# Reading a Binder Interface on a DUF309 Domain Protein

The target is a DUF309 domain-containing protein from the Rhizobium/Agrobacterium group, and the sequence used here may be only one domain of it. The binder covers a surface of mixed character. Several helices supply acidic residues (E10, E11, D17, E26) set among bulky, largely apolar ones (L13, W14, L18, W25) and H21. Loops add Y23, G122, R123 and P124, and with R121 nearby this edge carries positive charge.

Target sequence: MPVDATIGSEEFLWGEDLFNHGYYWEAHEAWEGIWHISDKGSEIRAVLKGLILLSAAGVKIREGKRAAAMRHAGRAAGLFRNLADGQRHHFERALDIRLDMLAERAETTAAAPPALLGASRGRPEPVFEFILGSELAPPFT

The binder is a 92-residue minibinder that meets this surface with two of its helices, helix 1 and helix 3.

Starting binder sequence: MPSEEDEEDREFDRLRTLMREIVPIVKSTTDADAARELKASFQRLRREQQAKNGPPWLQPLFSLISRYMDRRLKSLSEQEVEQQRGGARGGR

In silico complex, binder last:
Amino acid sequence: MPVDATIGSEEFLWGEDLFNHGYYWEAHEAWEGIWHISDKGSEIRAVLKGLILLSAAGVKIREGKRAAAMRHAGRAAGLFRNLADGQRHHFERALDIRLDMLAERAETTAAAPPALLGASRGRPEPVFEFILGSELAPPFT
Amino acid sequence: MPSEEDEEDREFDRLRTLMREIVPIVKSTTDADAARELKASFQRLRREQQAKNGPPWLQPLFSLISRYMDRRLKSLSEQEVEQQRGGARGGR
């Protein structure tokens, strides 16, 4: 599947909405579905894996599991930093964040997570201080 | 009597489960009219929960599901127009 068709797909955008609202387990599942059918070795597969790991880090932060959160965030950051330049701008437009910034914020949040007022009740409280994708922007051509 | 917090946890779990059930149904829907009916039914459920003074954190969940349904409806409407263009010559 072409990169633009994947990053604009219903399931990819659903993963972004879920992630932005703290539904990290659900975001993981949505992106994993796309990841399973993506071409082995492709840049989209690497980006999806990074997003899946970022979601897993969010889950571990919510559970108070610092070491696991840092491992997942570090793996995600590595994937985002090592992405080849050829399609980097496409992903940064789709996610509305530079990949090196995404990598840095993943690592810093996992290492120093925020205080979570609702964490013991399992509520979907966002732990990252950034938003993926355009929240309300109309489609542009 | 169970605490208000325990009841909110059970309501959240039920709605989270509902989200996991609704999204596959919407995703599998291939008819735009059927998708509009699903959205209408979901909006009725949303209004019923609001009338019960449900927890305010439920509104972001309902909004997420509504966004997904709107994207699905847009996709199905575009497919419907494409099929009508391809099939209109033979459909008389």

Every structure and every effect on binding described here is computed by a structure prediction model, not measured. In each round, substitutions are made on the template, the best-ranked design so far, and the result is compared with it.

## Round 1: P55E and P60T

Binder position 55 lies in a loop and position 60 in helix 3. Neither proline makes a steady contact with the target. One substitution introduces a negative charge, the other a small side chain with a hydroxyl.

The pair is predicted to be highly advantageous, and both substitutions enter the template. T60 now packs on target H21, while E55 still touches nothing steadily. Elsewhere, binder D9 gains a salt bridge with R123, and R20 packs on E26. The new contact at H21 may contribute, but the share of each substitution is unknown.

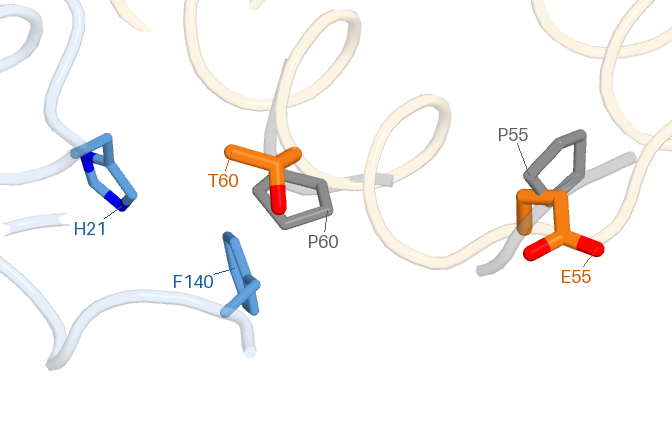
Binder substitutions P60T and P55E, with the old side chains in gray, the new ones in orange and target residues H21 and F140 in blue. The close-ups each come from a single predicted structure, whose polar contacts are dashed; the discussion ignores those that don't recur across predictions.

## Round 2: F12D, R16Y and R71N

In the template, helix 1 residue F12 packs on target R123 and P124, and R16 forms a salt bridge with E26. On helix 3, R71 packs on L13 and forms a salt bridge with D17.

The combination ranks far worse, so the template stays as it was. The model no longer places the binder with confidence, which leaves no new contacts to interpret. A likely factor is charge: tyrosine and asparagine cannot replace the arginines' ionic pairing with E26 and D17.

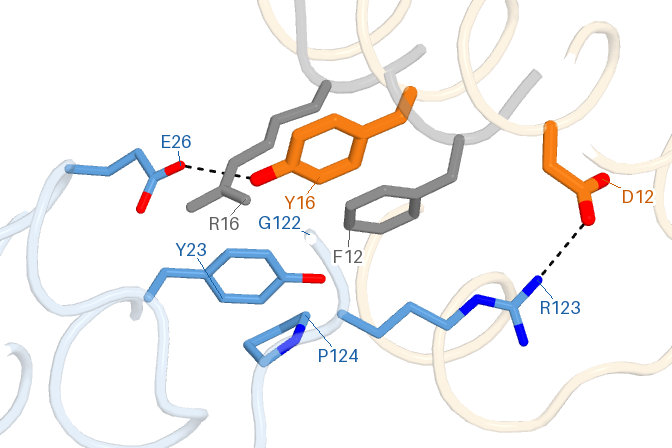
Binder substitutions R16Y and F12D, shown with target residues Y23, E26, G122, R123 and P124.

## Round 3: M19I, S63N, L64A and Y68A

M19, on helix 1, packs on target W14, L18, Y23 and E26. The other three positions are on helix 3. S63 makes only marginal contact with F140, L64 packs on W14, D17, H21 and Y23, and Y68 packs on E10 and W14 while hydrogen bonding to E11.

This set is predicted to be severely damaging and is dropped. The binding pose becomes uncertain. Cutting both L64 and Y68 down to alanine probably removes much of the bulk that fills the space around W14, though the four effects cannot be separated.

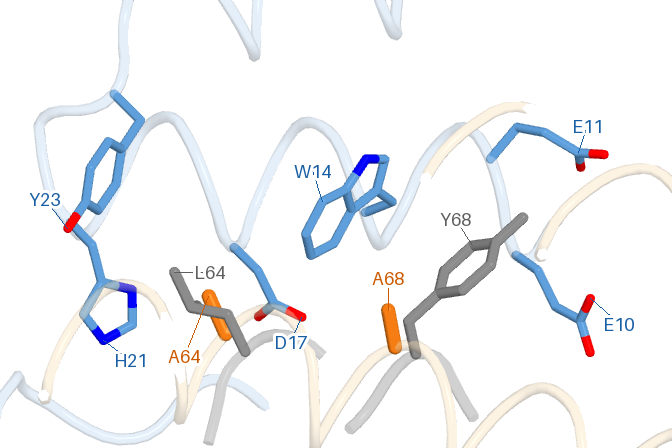
Binder substitutions L64A and Y68A, shown with target residues E10, E11, W14, D17, H21 and Y23.

## Round 4: T60V and R72N

T60 packs on target H21. Further along helix 3, R72 forms a salt bridge with E10. Valine is close to threonine in size but lacks the hydroxyl, and asparagine is polar but uncharged.

The outcome is strongly deleterious by prediction, and neither substitution is kept. V60 still packs on H21 and adds F140, so lost packing at that position is not the explanation. N72 meets E10 only through a hydrogen bond from its backbone. D9 loses its salt bridge with R123, R20 no longer packs on E26, and R67 no longer packs on D17. The missing positive charge opposite E10 is a plausible contributor.

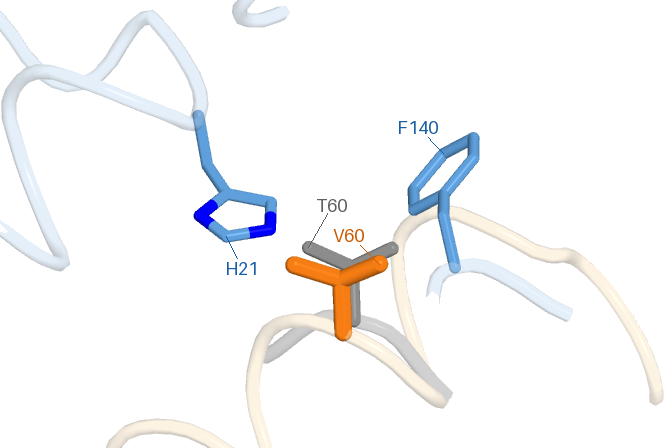
Binder substitution T60V, shown with target residues H21 and F140.

## Round 5: R67F and S75G

R67, on helix 3, both packs on target D17 and forms a salt bridge with it. S75, near the end of the same helix, hydrogen bonds to E10. Phenylalanine offers a large uncharged ring, and glycine has no side chain beyond hydrogen.

The pair ranks far below the template, which is unchanged. No reliable placement emerges. Phenylalanine cannot form an ionic pair with D17, which may be part of the problem, but S75G changes at the same time.

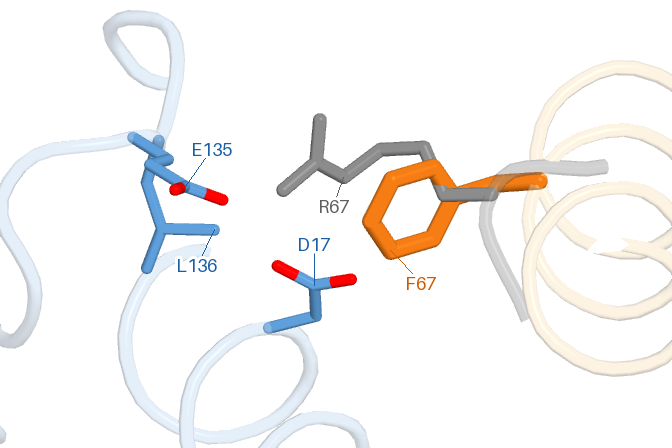
Binder substitution R67F, with the variant laid onto the template's pose and target residues D17, E135 and L136 drawn.

## Round 6: F12R and R67L

F12 packs on target R123 and P124, and R67 pairs with D17. Here the apolar residue becomes charged and the charged one becomes apolar.

The exchange is predicted to be close to neutral, and the template is retained. The binder shifts on the surface. L67 packs on W14, D17, L18, H21 and Y23, while R12 packs on W25. R16 trades E26 for E29, K27 gains a salt bridge with E11, and Y68 hydrogen bonds to E10, but E8 and D9 both lose their salt bridges with R123. Broad apolar packing by L67 may offset the lost charge pairs, so losing the charge at 67 is not always ruinous.

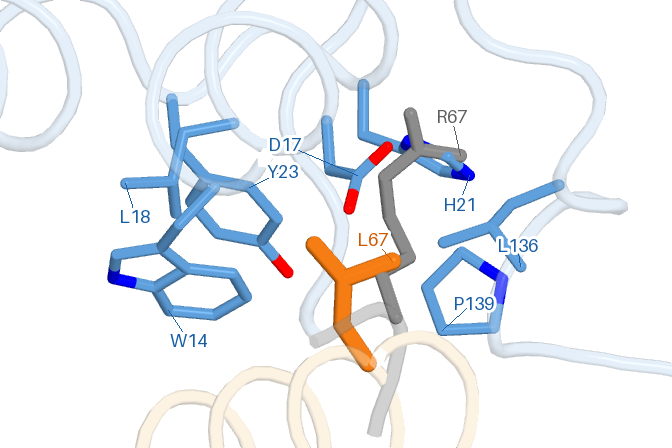
Binder substitution R67L, with the old binder laid onto the new pose and target residues W14, D17, L18, H21, Y23, L136 and P139 drawn.

## Round 7: I65L, Y68F and R72H

All three positions are on helix 3. I65 makes only slight contact with target W14. Y68 packs on E10 and W14 and hydrogen bonds to E11, and R72 forms a salt bridge with E10.

The trio ranks better than the template and replaces it. L65 still grazes W14, F68 keeps its packing on W14, and H72 packs on E10 and hydrogen bonds to it. M19 no longer packs on L18, but K27 gains a salt bridge with E11. That charge pair may more than repay the hydrogen bond lost with tyrosine's hydroxyl.

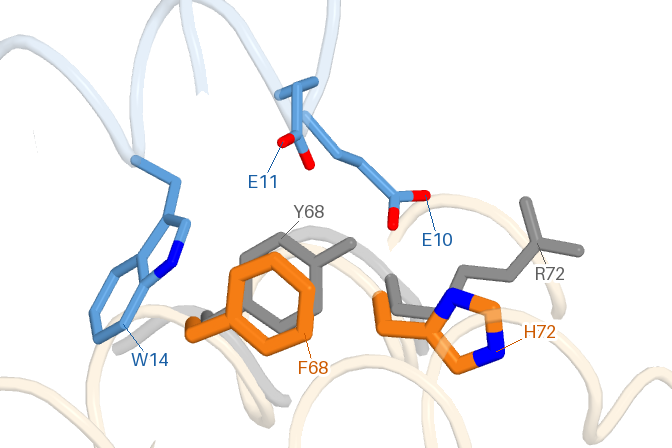
Binder substitutions Y68F and R72H, shown with target residues E10, E11 and W14.

## Round 8: R16E, L64M, R67A and F68V

R16 packs on target Y23 and forms a salt bridge with E26. L64 packs on W14, D17, H21 and Y23. R67 packs on and pairs with both D17 and E135, and F68 packs on W14.

These substitutions together are predicted to be highly damaging, and the template stands. The binder settles in a different pose: E16 packs on target R66 and A67, M64 packs on M70, E107 and A111, and A67 and V68 make only weak contacts. A glutamate at position 16 would face E26 with like charge, which may help drive the binder off its original site.

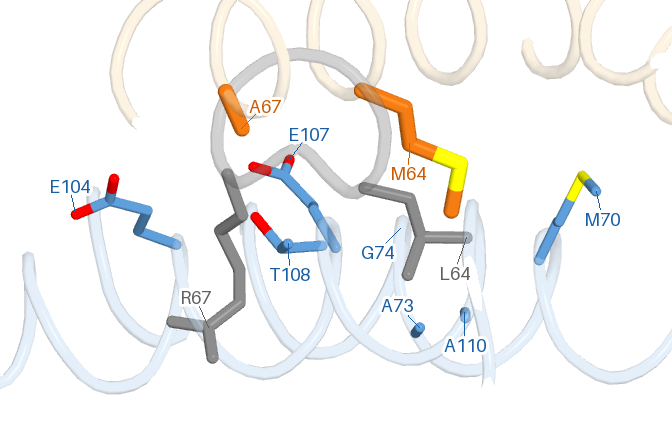
Binder substitutions L64M and R67A, with the old binder laid onto the new pose and target residues M70, A73, G74, E104, E107, T108 and A110 drawn.

## Round 9: E8D, Q59K, R71H and H72N

E8 makes slight contact with target R123, and Q59 has no steady contact. R71 packs on L13 and forms a salt bridge with D17. H72 packs on and hydrogen bonds to E10.

The group is strongly disfavored, and nothing is carried forward. The model cannot settle on a pose. Histidine is shorter than arginine and mostly uncharged near neutral pH, so R71H probably weakens the pairing with D17. The other three substitutions could also matter.

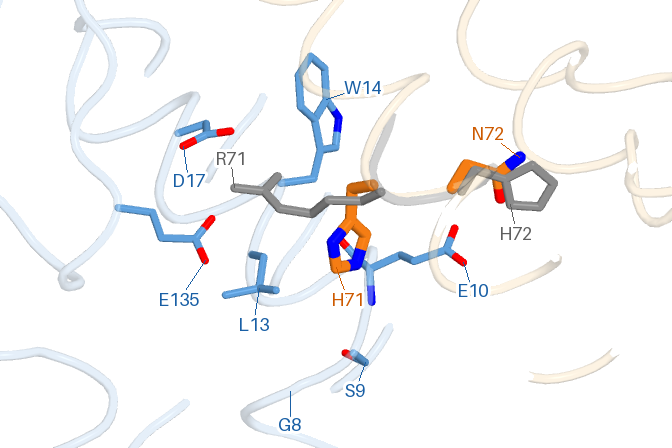
Binder substitutions R71H and H72N, with the variant laid onto the template's pose and target residues G8, S9, E10, L13, W14, D17 and E135 drawn.

## Round 10: E8L, L65I, F68Y and H72D

E8 lightly touches target R123, and L65 lightly touches W14. F68 packs on W14, and H72 packs on and hydrogen bonds to E10. Two of these substitutions, L65I and F68Y, restore residues of the starting design.

The set ranks far worse, and the template holds. Its placement on the target is unclear. Aspartate at 72 would set one negative charge against another at E10, a likely source of trouble, although no substitution is tested alone.

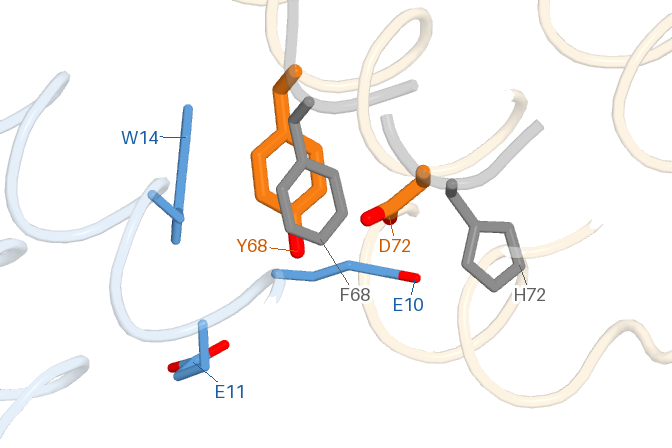
Binder substitutions F68Y and H72D, with the variant laid onto the template's pose and target residues E10, E11 and W14 drawn.

## Round 11: E8A, F12M, R16D and F68L

E8 touches target R123 slightly, F12 packs on R123 and P124, R16 packs on Y23 and pairs with E26, and F68 packs on W14. Both aromatic rings give way to flexible apolar chains.

Predicted binding falls sharply, so the template remains. No dependable pose is found. R16D reverses the charge facing E26, and the expected repulsion is one reasonable cause among several.

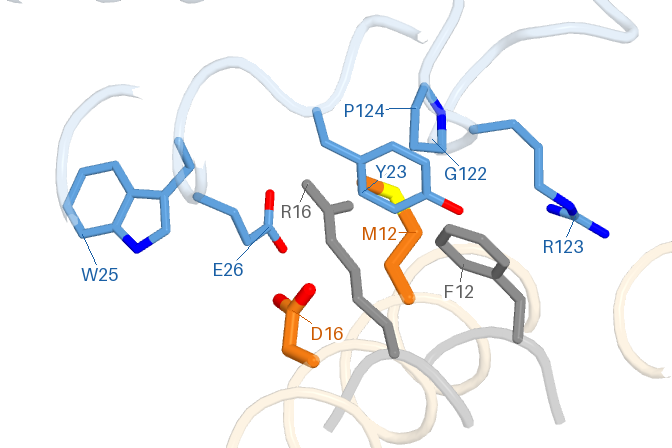
Binder substitutions F12M and R16D, with the variant laid onto the template's pose and target residues Y23, W25, E26, G122, R123 and P124 drawn.

## Round 12: K27Y, T60I, S63V and S75A

K27, on helix 1, forms a salt bridge with target E11. On helix 3, T60 packs on H21, S63 just reaches P138, and S75 hydrogen bonds to E10.

This round is predicted to be deeply deleterious, and all four substitutions are discarded. The modelled complex is too uncertain to read. Tyrosine cannot supply the positive charge that K27 presents to E11, which may account for part of the loss.

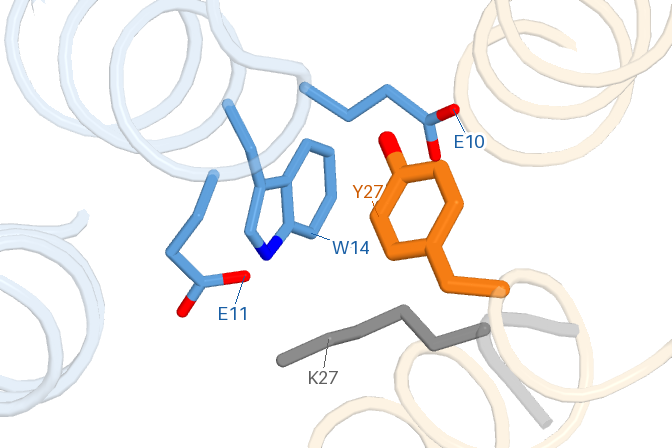
Binder substitution K27Y, with the variant laid onto the template's pose and target residues E10, E11 and W14 drawn.

## Round 13: E4P, D9E and H72R

E4, near the start of helix 1, has no steady contact. D9 forms a salt bridge with target R123, and H72 packs on and hydrogen bonds to E10. D9E keeps the charge on a longer side chain, and H72R brings back the starting arginine.

The result ranks far worse, and the template is kept. Yet R72 packs on E10 and forms a salt bridge with it, F12 adds packing on Y23 and G122, and K27 packs on E11. E9 packs on R121 in place of the salt bridge with R123. The contacts do not explain so large a drop.

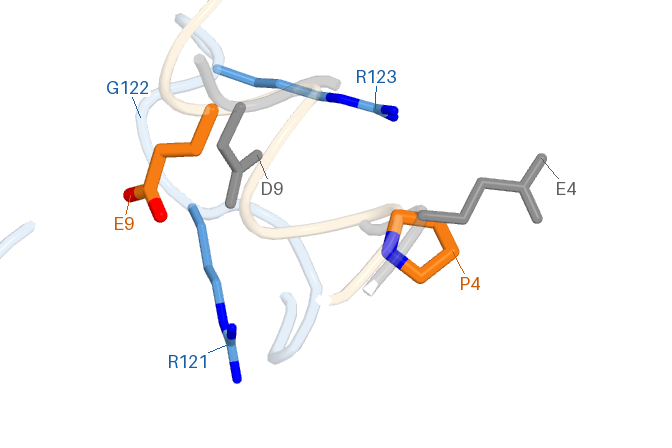
Binder substitutions D9E and E4P, shown with target residues R121, G122 and R123.

## Round 14: R20H, H72R, S75V and A88P

R20, on helix 1, packs on target E26 and forms a salt bridge with it. H72 packs on and hydrogen bonds to E10, and S75 hydrogen bonds to E10 as well. A88 sits in a loop without steady contact.

Taken together, the four are predicted to be beneficial and become part of the template. H20 packs on E26 and hydrogen bonds to it, R72 forms a salt bridge with E10, and V75 packs on E10. P88 remains without contact. The charge pair at R72 may make the serine's hydrogen bond dispensable, but the gain belongs to the group.

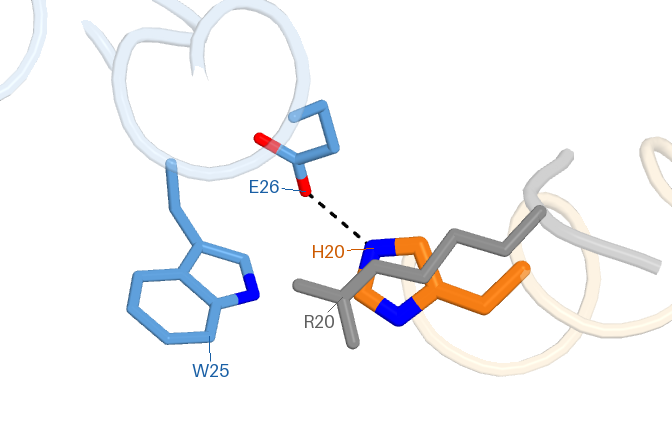
Binder substitution R20H, shown with target residues W25 and E26.

## Round 15: L64D, F68L and R71L

L64 packs on target W14, D17, H21 and Y23, F68 packs on W14, and R71 packs on L13 and pairs with D17.

The trio is predicted to be severely damaging, leaving the template in place. Confidence in the pose is lost. L64D would put a negative charge among apolar neighbors and close to D17, a poor match on both counts, while R71L removes a positive charge nearby.

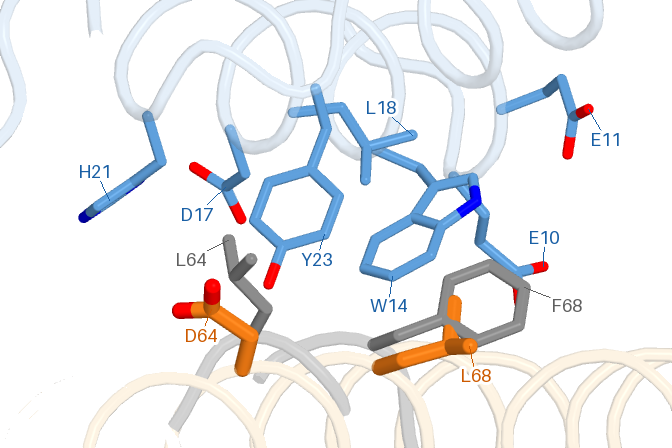
Binder substitutions L64D and F68L, with the variant laid onto the template's pose and target residues E10, E11, W14, D17, L18, H21 and Y23 drawn.

## Round 16: V23G, L65V, F68L and R71K

V23, on helix 1, packs on target W14. L65 touches W14 lightly, F68 packs on it, and R71 packs on L13 and forms a salt bridge with D17. Lysine preserves the positive charge at 71.

The group ranks far worse and is not adopted. Again no trustworthy pose results. Three of the four substitutions trim side chains next to W14, so reduced packing there is a reasonable suspect. Keeping a charge at 71 does not rescue the set.

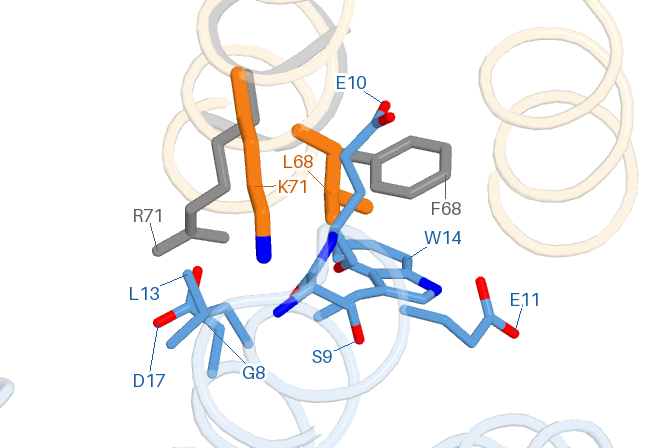
Binder substitutions R71K and F68L, with the variant laid onto the template's pose and target residues G8, S9, E10, E11, L13, W14 and D17 drawn.

## Round 17: E5T and L65Q

E5, near the start of helix 1, packs on target R121 and forms a salt bridge with it. L65 makes slight contact with W14. Both substitutions install uncharged polar side chains.

The pair is strongly unfavorable by prediction, and the template is unchanged. The pose cannot be resolved. Threonine cannot pair ionically with R121, which may explain some of the loss, while L65Q also places a polar group beside W14.

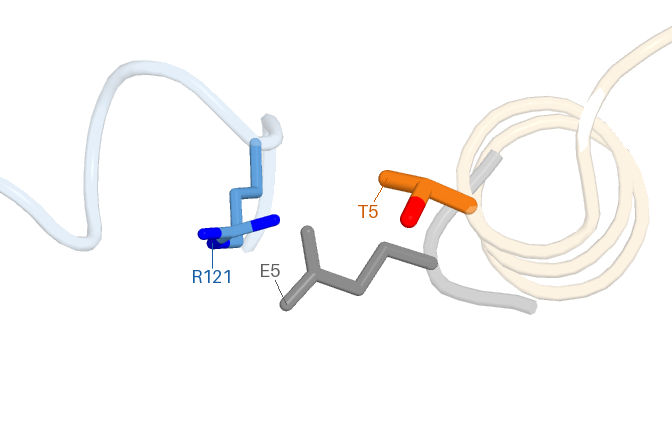
Binder substitution E5T, with the variant laid onto the template's pose and target residue R121 drawn.

## The best design

The best-ranked design is the one from round 14. Relative to the start it carries R20H, P55E, P60T, I65L, Y68F, S75V and A88P, with arginine again at position 72. It is predicted to be far better than the starting binder.

Best binder sequence: MPSEEDEEDREFDRLRTLMHEIVPIVKSTTDADAARELKASFQRLRREQQAKNGEPWLQTLFSLLSRFMDRRLKVLSEQEVEQQRGGPRGGR

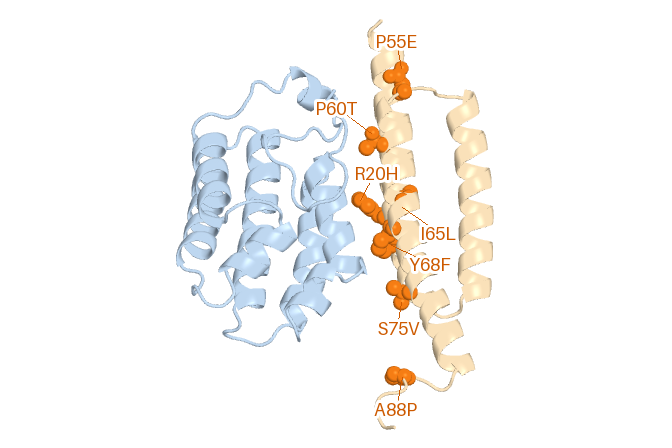
The whole complex, with the target in pale blue, the binder in pale orange and the side chains that differ from the start as orange spheres.

## What this target wants from a binder

The predictions favor an apolar center around target W14. L64 anchors it, with M19 and V23 alongside. Alanine, methionine and aspartate at 64 appear only in failing groups. Position 68 seems to want an aromatic ring: tyrosine and phenylalanine both occur in well-ranked designs, whereas alanine, valine and leucine do not.

Around that center, the acidic residues of the target call for positive charge. R16 faces E26, K27 faces E11, and R71 faces D17. Every replacement tried at these positions falls in a failing group, including lysine at 71. R67 also serves D17, although leucine there is nearly neutral when paired with F12R and a shifted pose. At 72, arginine and histidine both suit E10, while asparagine and aspartate appear only in failures. H20 can meet E26 without arginine's full charge, and V75 can pack on E10.

At the basic edge, the predictions favor acidic E5 and D9 toward R121 and R123, with F12 packing on R123 and P124. T60 is the preferred residue beside H21.

The main things to avoid are negative charge facing the acidic helices, small side chains around W14, and loss of the charged residues that pair with the target. Most of these substitutions were tested in groups, so each lesson is a well-supported suspicion rather than an isolated effect.